# Reading a Minibinder Interface, Edit by Edit

The target is a cupin type-1 domain-containing protein from Ophiocordycipitaceae: MSRPRLLGLALLLLCNLRLECTAMAASENKYTITAISAVNGKSVIECWELDAPCQASAAPGTSGAASTQLGPVGNVTHTVLAPNFDGGWHNAPAAQYVVFISGRAEITVPDWPEKLVVEGGENGIIIAADTADVSRRGHRTVYPSNVTTTALQLPFQDGQIPPHKVLYSGPCRKDRTC

The starting design, a 77-residue minibinder and the first baseline: QEYSDDELRALYAELRKNSGKYASKDTREALAAVYLEFARRAAEDGDDEDAEFFLQKYLNYYAYDGYYDDDIAFPII

Structure prediction before any mutation:
Amino acid sequence: MSRPRLLGLALLLLCNLRLECTAMAASENKYTITAISAVNGKSVIECWELDAPCQASAAPGTSGAASTQLGPVGNVTHTVLAPNFDGGWHNAPAAQYVVFISGRAEITVPDWPEKLVVEGGENGIIIAADTADVSRRGHRTVYPSNVTTTALQLPFQDGQIPPHKVLYSGPCRKDRTC
Amino acid sequence: QEYSDDELRALYAELRKNSGKYASKDTREALAAVYLEFARRAAEDGDDEDAEFFLQKYLNYYAYDGYYDDDIAFPII
Repeated sequence: MSRPRLLGLALLLLCNLRLECTAMAASENKYTITAISAVNGKSVIECWELDAPCQASAAPGTSGAASTQLGPVGNVTHTVLAPNFDGGWHNAPAAQYVVFISGRAEITVPDWPEKLVVEGGENGIIIAADTADVSRRGHRTVYPSNVTTTALQLPFQDGQIPPHKVLYSGPCRKDRTC
Repeated sequence: QEYSDDELRALYAELRKNSGKYASKDTREALAAVYLEFARRAAEDGDDEDAEFFLQKYLNYYAYDGYYDDDIAFPII
């Protein structure tokens, strides 16, 4: 017990800080996404953290870029909605990713006074998982834009919702998804 | 036998899969009955918005021969 404890303590502190920073960074670097879900038979809006780590790509052509594996999907649909289209109240036809490429969607759920606004482009990805077996009324989507709204609908393979936890009620407060 | 809320939603979801423009008359009538039951339960719970919503679905379907619920028949977001 004659070794300098100050040097050993400093090395332990540096290792602990690196391990804690690495662990916290891995935990905090999971993909977050706004989801239309269901609670007690009604559609709700939630912010989800997927069990999908944000990573630096090692793939040729994207090396070093932020990359996240979002899981398998089935047949993809490209959907074009005329300006000012009113989709009315409906359920998600399948549990799915929705990627708005252009335009604007305004989404209402029961008993929630505010609209979810999704602009096409950078932050245009959501999950819609309020299928008829979990939500009686679904959600309402209107497209109150003078331009065409375009989107991709990417149903989860075999209807399997990605592993996730609910961070909080309402849309994700940060605009970044890794 | 009276369906639980979960059983009624499962029945609704199953009927939705086979409903639309080409659905059988029996399927359409069963779906209309489900809309009425949703309205009745919502009214019992004091949920007037849901009660009115589903009552309108039932009445619109019953009032128009050949009516189908476009929300079911078309993939939308």

Every structure and every change in binding described here is computed by a structure prediction model, not measured in a laboratory.

## F54Y

What happens when a phenylalanine on the binder's third helix gains a hydroxyl group, as in F54Y?

The mutant is predicted to weaken binding, so the baseline stays as it is. In the baseline, F54 rests against two arginines of the target, R136 and R137. The model gives no reliable placement for Y54, so its new contacts can't be read. One inference is that the added polar group suits this packed spot less well than a plain nonpolar surface.

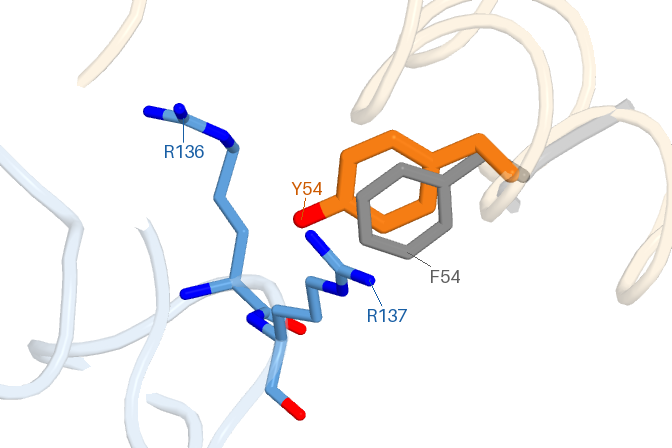
F54Y, with the old side chain in gray, the new one in orange and the target's R136 and R137 in blue; the mutant is laid onto the earlier design's pose. Here and below, any dashes link polar atoms that lie close in one sampled model; the description keeps to bonds found in a majority of the models.

## F38L

Can a smaller, non-aromatic side chain do the work of the phenylalanine on helix 2, as F38L asks?

Predicted binding is reduced, and F38 is kept. This residue lies against the target's R136 in the baseline. Leucine is also nonpolar but has no ring, and the model is unsure where the mutant sits. The likely cost is the broad, flat face that an aromatic ring can offer an arginine.

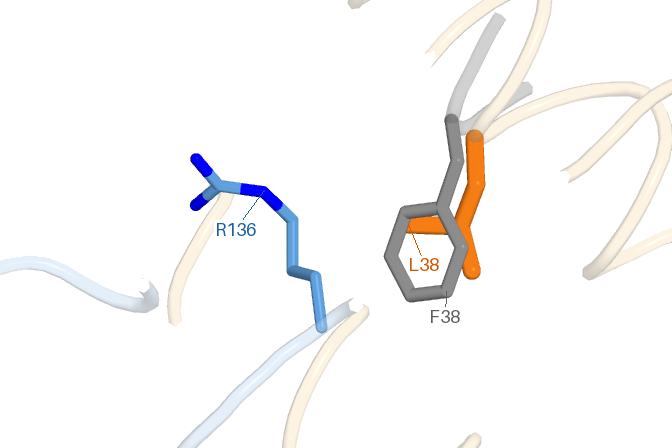
Close-up of F38L beside the target's R136.

## F53D

What if F53, on helix 3, gives up its ring for a short acidic group, in the edit F53D?

Computed binding goes down sharply, and the edit is dropped. F53 packs against W89 and R137 of the target. An aspartate might be expected to welcome R137, but it has little to offer the tryptophan. The size of the predicted loss suggests that the nonpolar contact matters more here than a possible charge pairing, though the mutant's pose is too uncertain to show what replaces it.

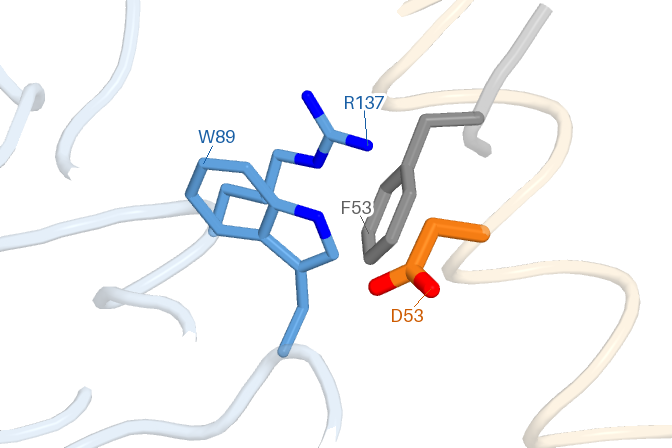
Close-up of F53D with the target's W89 and R137.

## R16K

R16K keeps the positive charge on helix 1 but changes the group that carries it. Does that matter?

Predicted binding is unchanged, and the baseline keeps its arginine. R16 hydrogen-bonds to the target's N91, while K16 holds no lasting contact with the target. Since the bond disappears at no visible cost, it probably contributes little to the predicted binding.

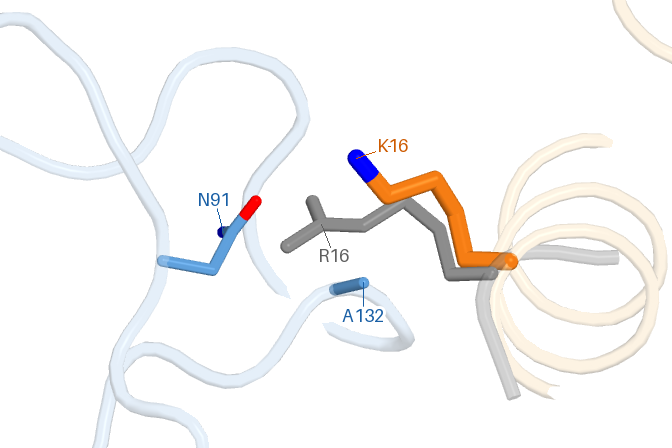
Close-up of R16K near the target's N91 and A132.

## E49K

Should reversing the charge at position 49 of helix 3, from acidic to basic, help or hurt?

This mutant is predicted to weaken binding, and E49 remains. The result is instructive because E49 sits near an acidic target residue, D111, where like charges should repel; on that contact alone, lysine looks like the better choice. A possible explanation is the wider surroundings: the target's R136 and R137 pair with the binder's neighboring D50, and another positive charge may be unwelcome there. The mutant has no trustworthy pose to confirm it.

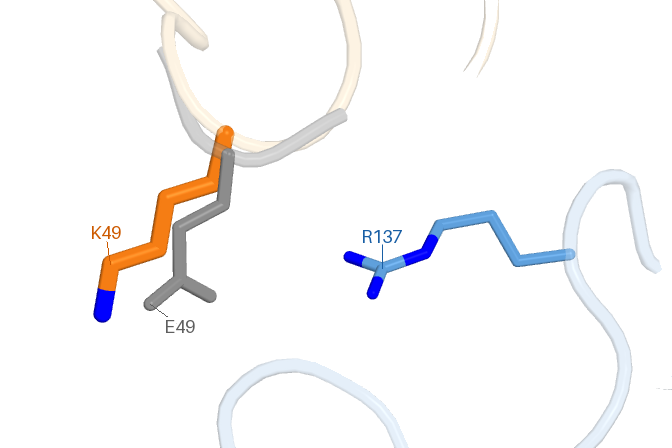
Close-up of E49K with the target's R137.

## F54V

Back at position 54, what does a short, branched nonpolar side chain do, in F54V?

It brings a large predicted loss, and F54 stays in the baseline. Valine is nonpolar, like phenylalanine, but much smaller. It probably reaches too little of the target's R136 and R137, the pair that F54 covers. Again the model offers no dependable pose, so this rests on size alone.

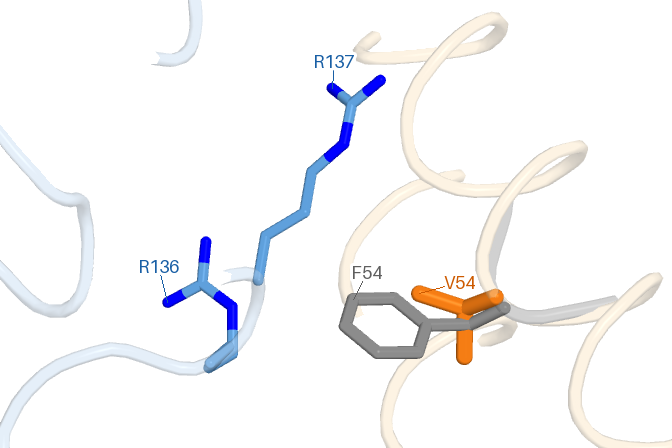
F54V beside the target's R136 and R137, with the mutant laid onto the earlier design's pose.

## Y12L

Does the tyrosine at position 12 of helix 1 need its ring and hydroxyl, or will leucine do, as in Y12L?

Predicted binding is reduced, so Y12 is retained. Its contact in the baseline is with A132, a small residue on a loop of the target. Leucine could in principle touch an alanine too, but it is smaller and lacks both the ring and the polar group. Which of these is missed can't be told, as the mutant's placement is unclear.

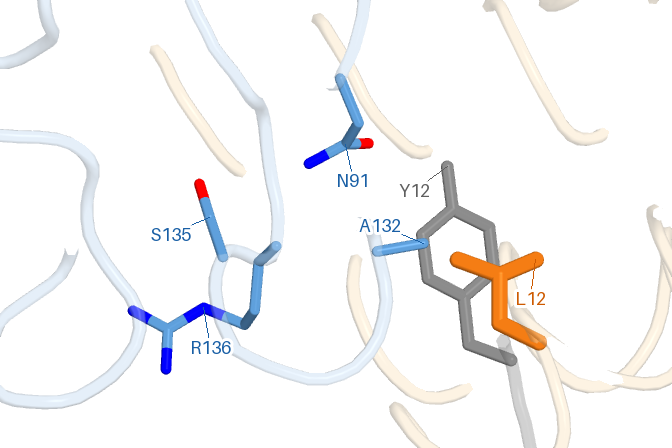
Close-up of Y12L with the target's N91, A132, S135 and R136.

## F54M

Position 54 once more: what if the side chain is long, flexible and nonpolar, as in F54M?

The edit is predicted to strengthen binding by a wide margin, and M54 is carried forward into the new baseline. M54 touches the same two target residues as F54 did, R136 and R137, while the binder's R9 no longer packs on R136. The contact list therefore doesn't account for the size of the gain. A reasonable inference is that an unbranched, flexible chain fits along the arginines better than a rigid ring, a ring with a hydroxyl or a short valine.

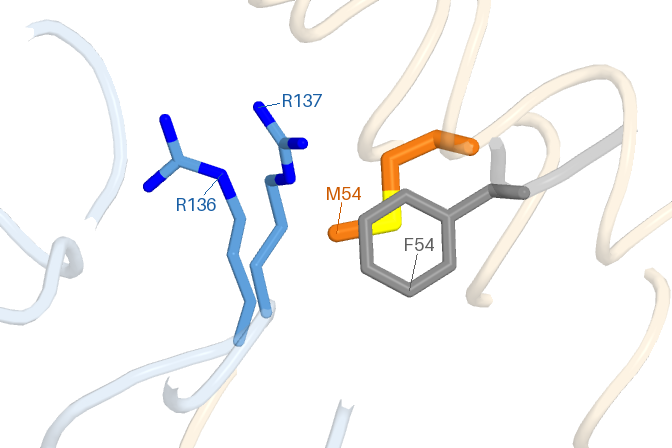
Close-up of F54M with the target's R136 and R137.

## Y12L on the M54 baseline

With M54 in place, is Y12L any easier to accept?

No: computed binding falls steeply this time, and Y12 stays. In this baseline the tyrosine packs on R136 as well as A132, so there is more for the edit to disturb. Leucine's smaller, ringless side chain probably covers the pair less well, although the model can't place the mutant with confidence.

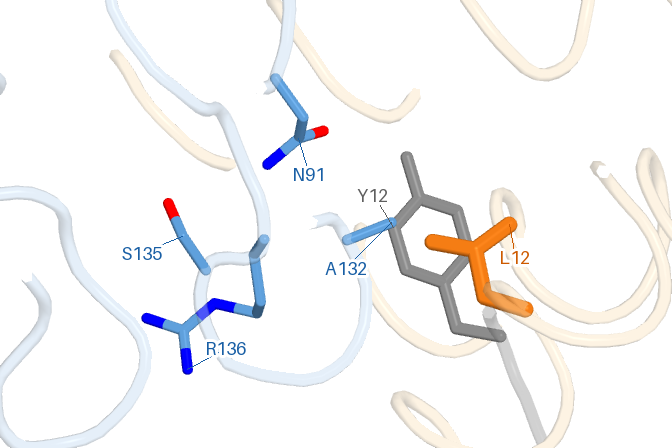
Close-up of Y12L on the M54 baseline, with the target's N91, A132, S135 and R136.

## D50S

What does helix 3 lose if D50 swaps its negative charge for a small neutral hydroxyl, in D50S?

A great deal, by the model's account: there is a large predicted loss, and the baseline keeps D50. The aspartate forms a salt bridge with the target's R136 and also packs on K42. Serine is polar but uncharged, so it can't replace that salt bridge, which is the likeliest reason for the drop. No clear pose emerges for the mutant.

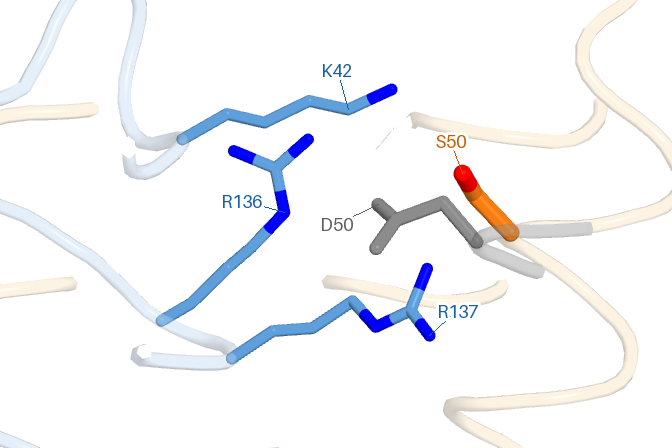
D50S near the target's K42, R136 and R137, with the mutant laid onto the earlier design's pose.

## R9L

R9, on helix 1, is long and positively charged. What follows from making it shorter and nonpolar, in R9L?

Predicted binding is improved, and L9 joins M54 in the baseline. The arginine packs on G41, D133 and V134 of the target, but its charge lies close to the like charge of R136. L9 touches fewer residues, V134 and R136, and brings no charge. Relief from that repulsion, along with a nonpolar match to V134, plausibly outweighs the lost contacts.

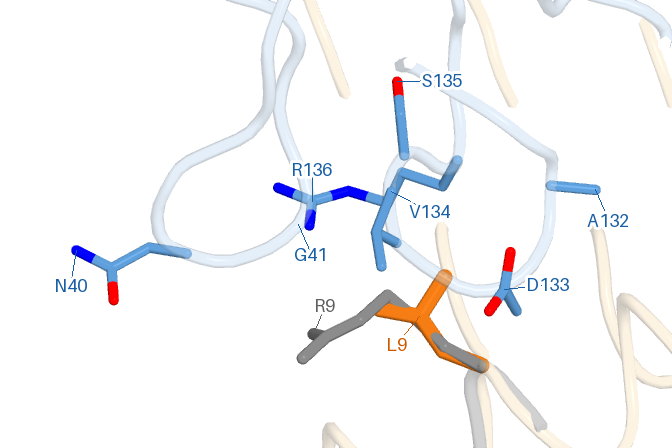
Close-up of R9L among target residues including G41, D133, V134 and R136.

## R16K on the M54 + L9 baseline

Does R16K behave differently now that two other positions have changed?

It doesn't: predicted binding holds level, and R16 stays in the baseline. Once more the arginine's hydrogen bond to the target's N91 is lost, and K16 makes only a slight contact with A132. The repeat supports the earlier inference that this bond adds little.

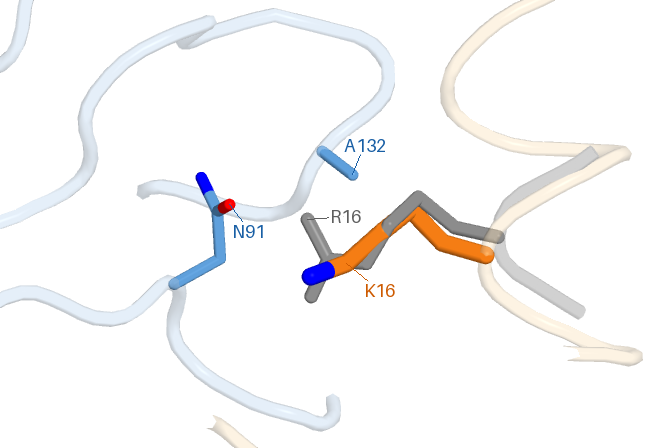
Close-up of R16K on the M54 + L9 baseline, with the target's N91 and A132.

## L9M

Methionine serves well at position 54. Does it also suit position 9, in L9M?

Here it causes a large predicted loss, and L9 is kept. M9 actually touches more of the target than L9 does, adding S135 to V134 and R136. Elsewhere, the binder's A13 loses its packing on A132. That may hint at a small shift of helix 1, but the contacts don't really explain so large a drop.

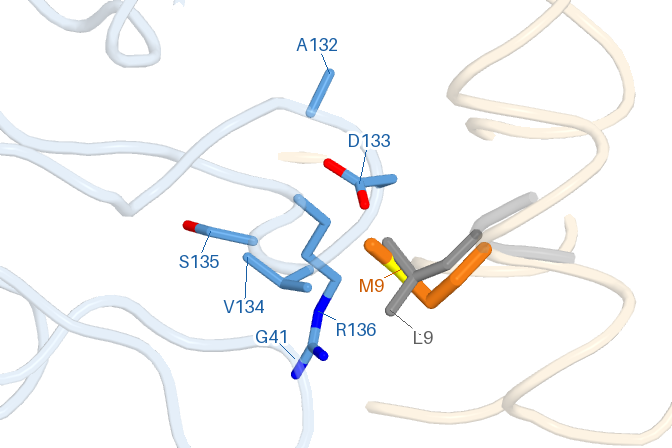
Close-up of L9M with target residues including V134, S135 and R136.

## F74L

F74 lies in the binder's C-terminal loop. What changes when it becomes a leucine, in F74L?

Computed binding goes up, and the baseline now carries M54 + L9 + L74. Yet F74 only grazes the target's F85, and L74 has no lasting contact with the target at all. The interface offers no explanation for this gain; any cause probably lies within the binder itself.

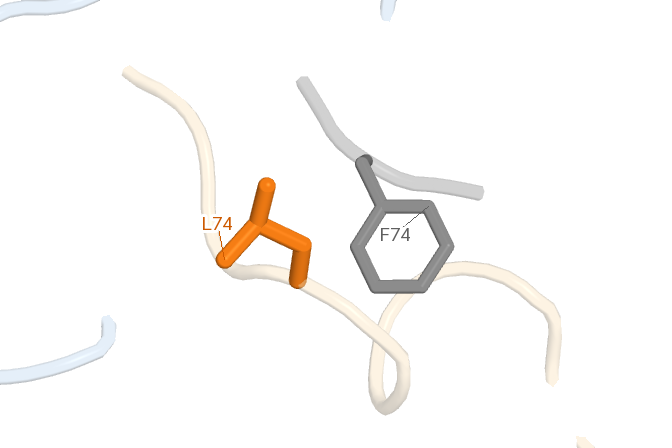
Close-up of F74L, with the old binder laid onto the new pose; no target residue is close enough to be drawn.

## D47N

D47, on a loop, sits between opposite influences. What if its charge is removed while its size is nearly kept, in D47N?

The mutant is predicted to bind far less well, and D47 remains. The aspartate forms a salt bridge with the target's K42 but lies near the like-charged D111. N47 instead hydrogen-bonds to D111, and D50 gains a salt bridge with R137. Against that, the K42 salt bridge goes, as do the packing of Y12 on A132 and of D71 on H90. The likely inference is that the charge pairing with K42 is worth more than easing the tension with D111.

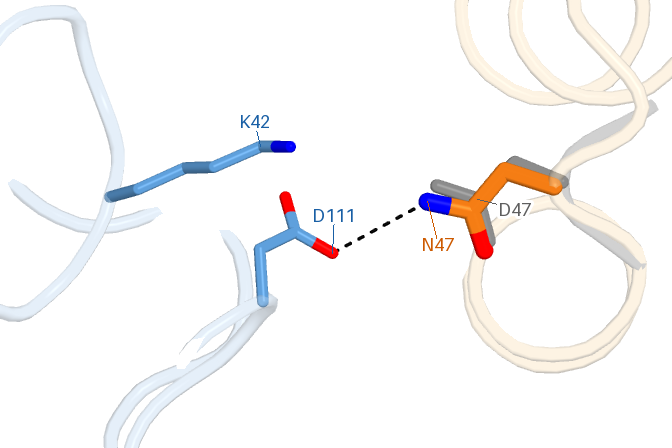
Close-up of D47N with the target's K42 and D111, the old binder laid onto the new pose.

## I76N

Near the end of the chain, can the nonpolar I76 be traded for a polar side chain, in I76N?

The trade leaves predicted binding unchanged, and I76 stays in the baseline. The isoleucine packs on the target's H90. N76 keeps that contact, adds P93, and its backbone hydrogen-bonds to Q153, while R16 loses its bond to N91. These gains and losses may simply offset one another.

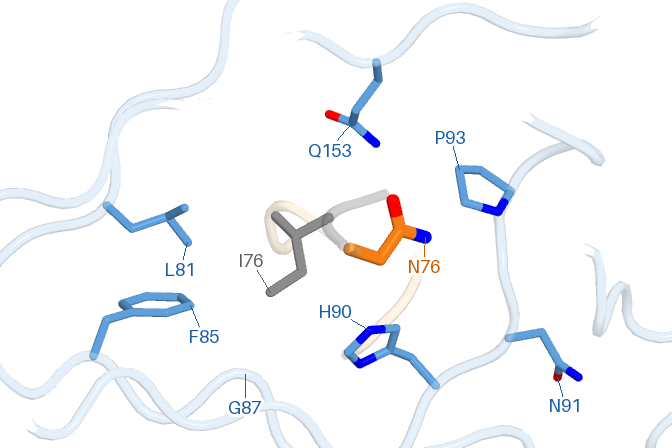
Close-up of I76N with target residues including H90, P93 and Q153.

## The overall best: F54M + R9L + F74L

The best design carries these three edits, and its predicted binding is far stronger than the starting design's: QEYSDDELLALYAELRKNSGKYASKDTREALAAVYLEFARRAAEDGDDEDAEFMLQKYLNYYAYDGYYDDDIALPII

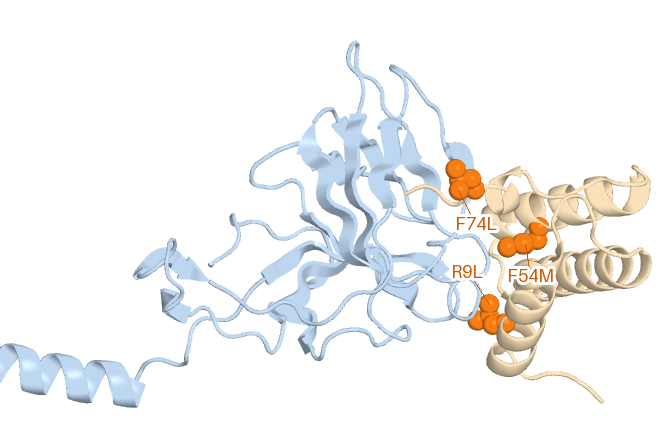
The whole final complex, with the target in pale blue, the binder in pale orange and the side chains that differ from the start as orange spheres.

## What this target wants from a binder

The predictions favor a binder that covers the target's R136 and R137 with nonpolar side chains and pairs nearby positive charges with acids. At position 54 they favor a long, flexible methionine over phenylalanine, tyrosine or valine. At position 9 they favor leucine; arginine ranks lower, and so does methionine, so a residue that works at one site shouldn't be assumed to work at another.

Aromatic residues are favored at 12, 38 and 53, where each replacement tried is predicted to weaken binding. Acids are favored at 47 and 50, facing K42 and R136, and a lysine at 49 is best avoided. Positions 16 and 76 look tolerant of the single swap tried at each. Leucine at 74 is favored for reasons the interface doesn't show. I77, which packs on V98, F100 and Q153 and whose backbone bonds to H90, H139 and T141, was never varied, so its importance remains untested.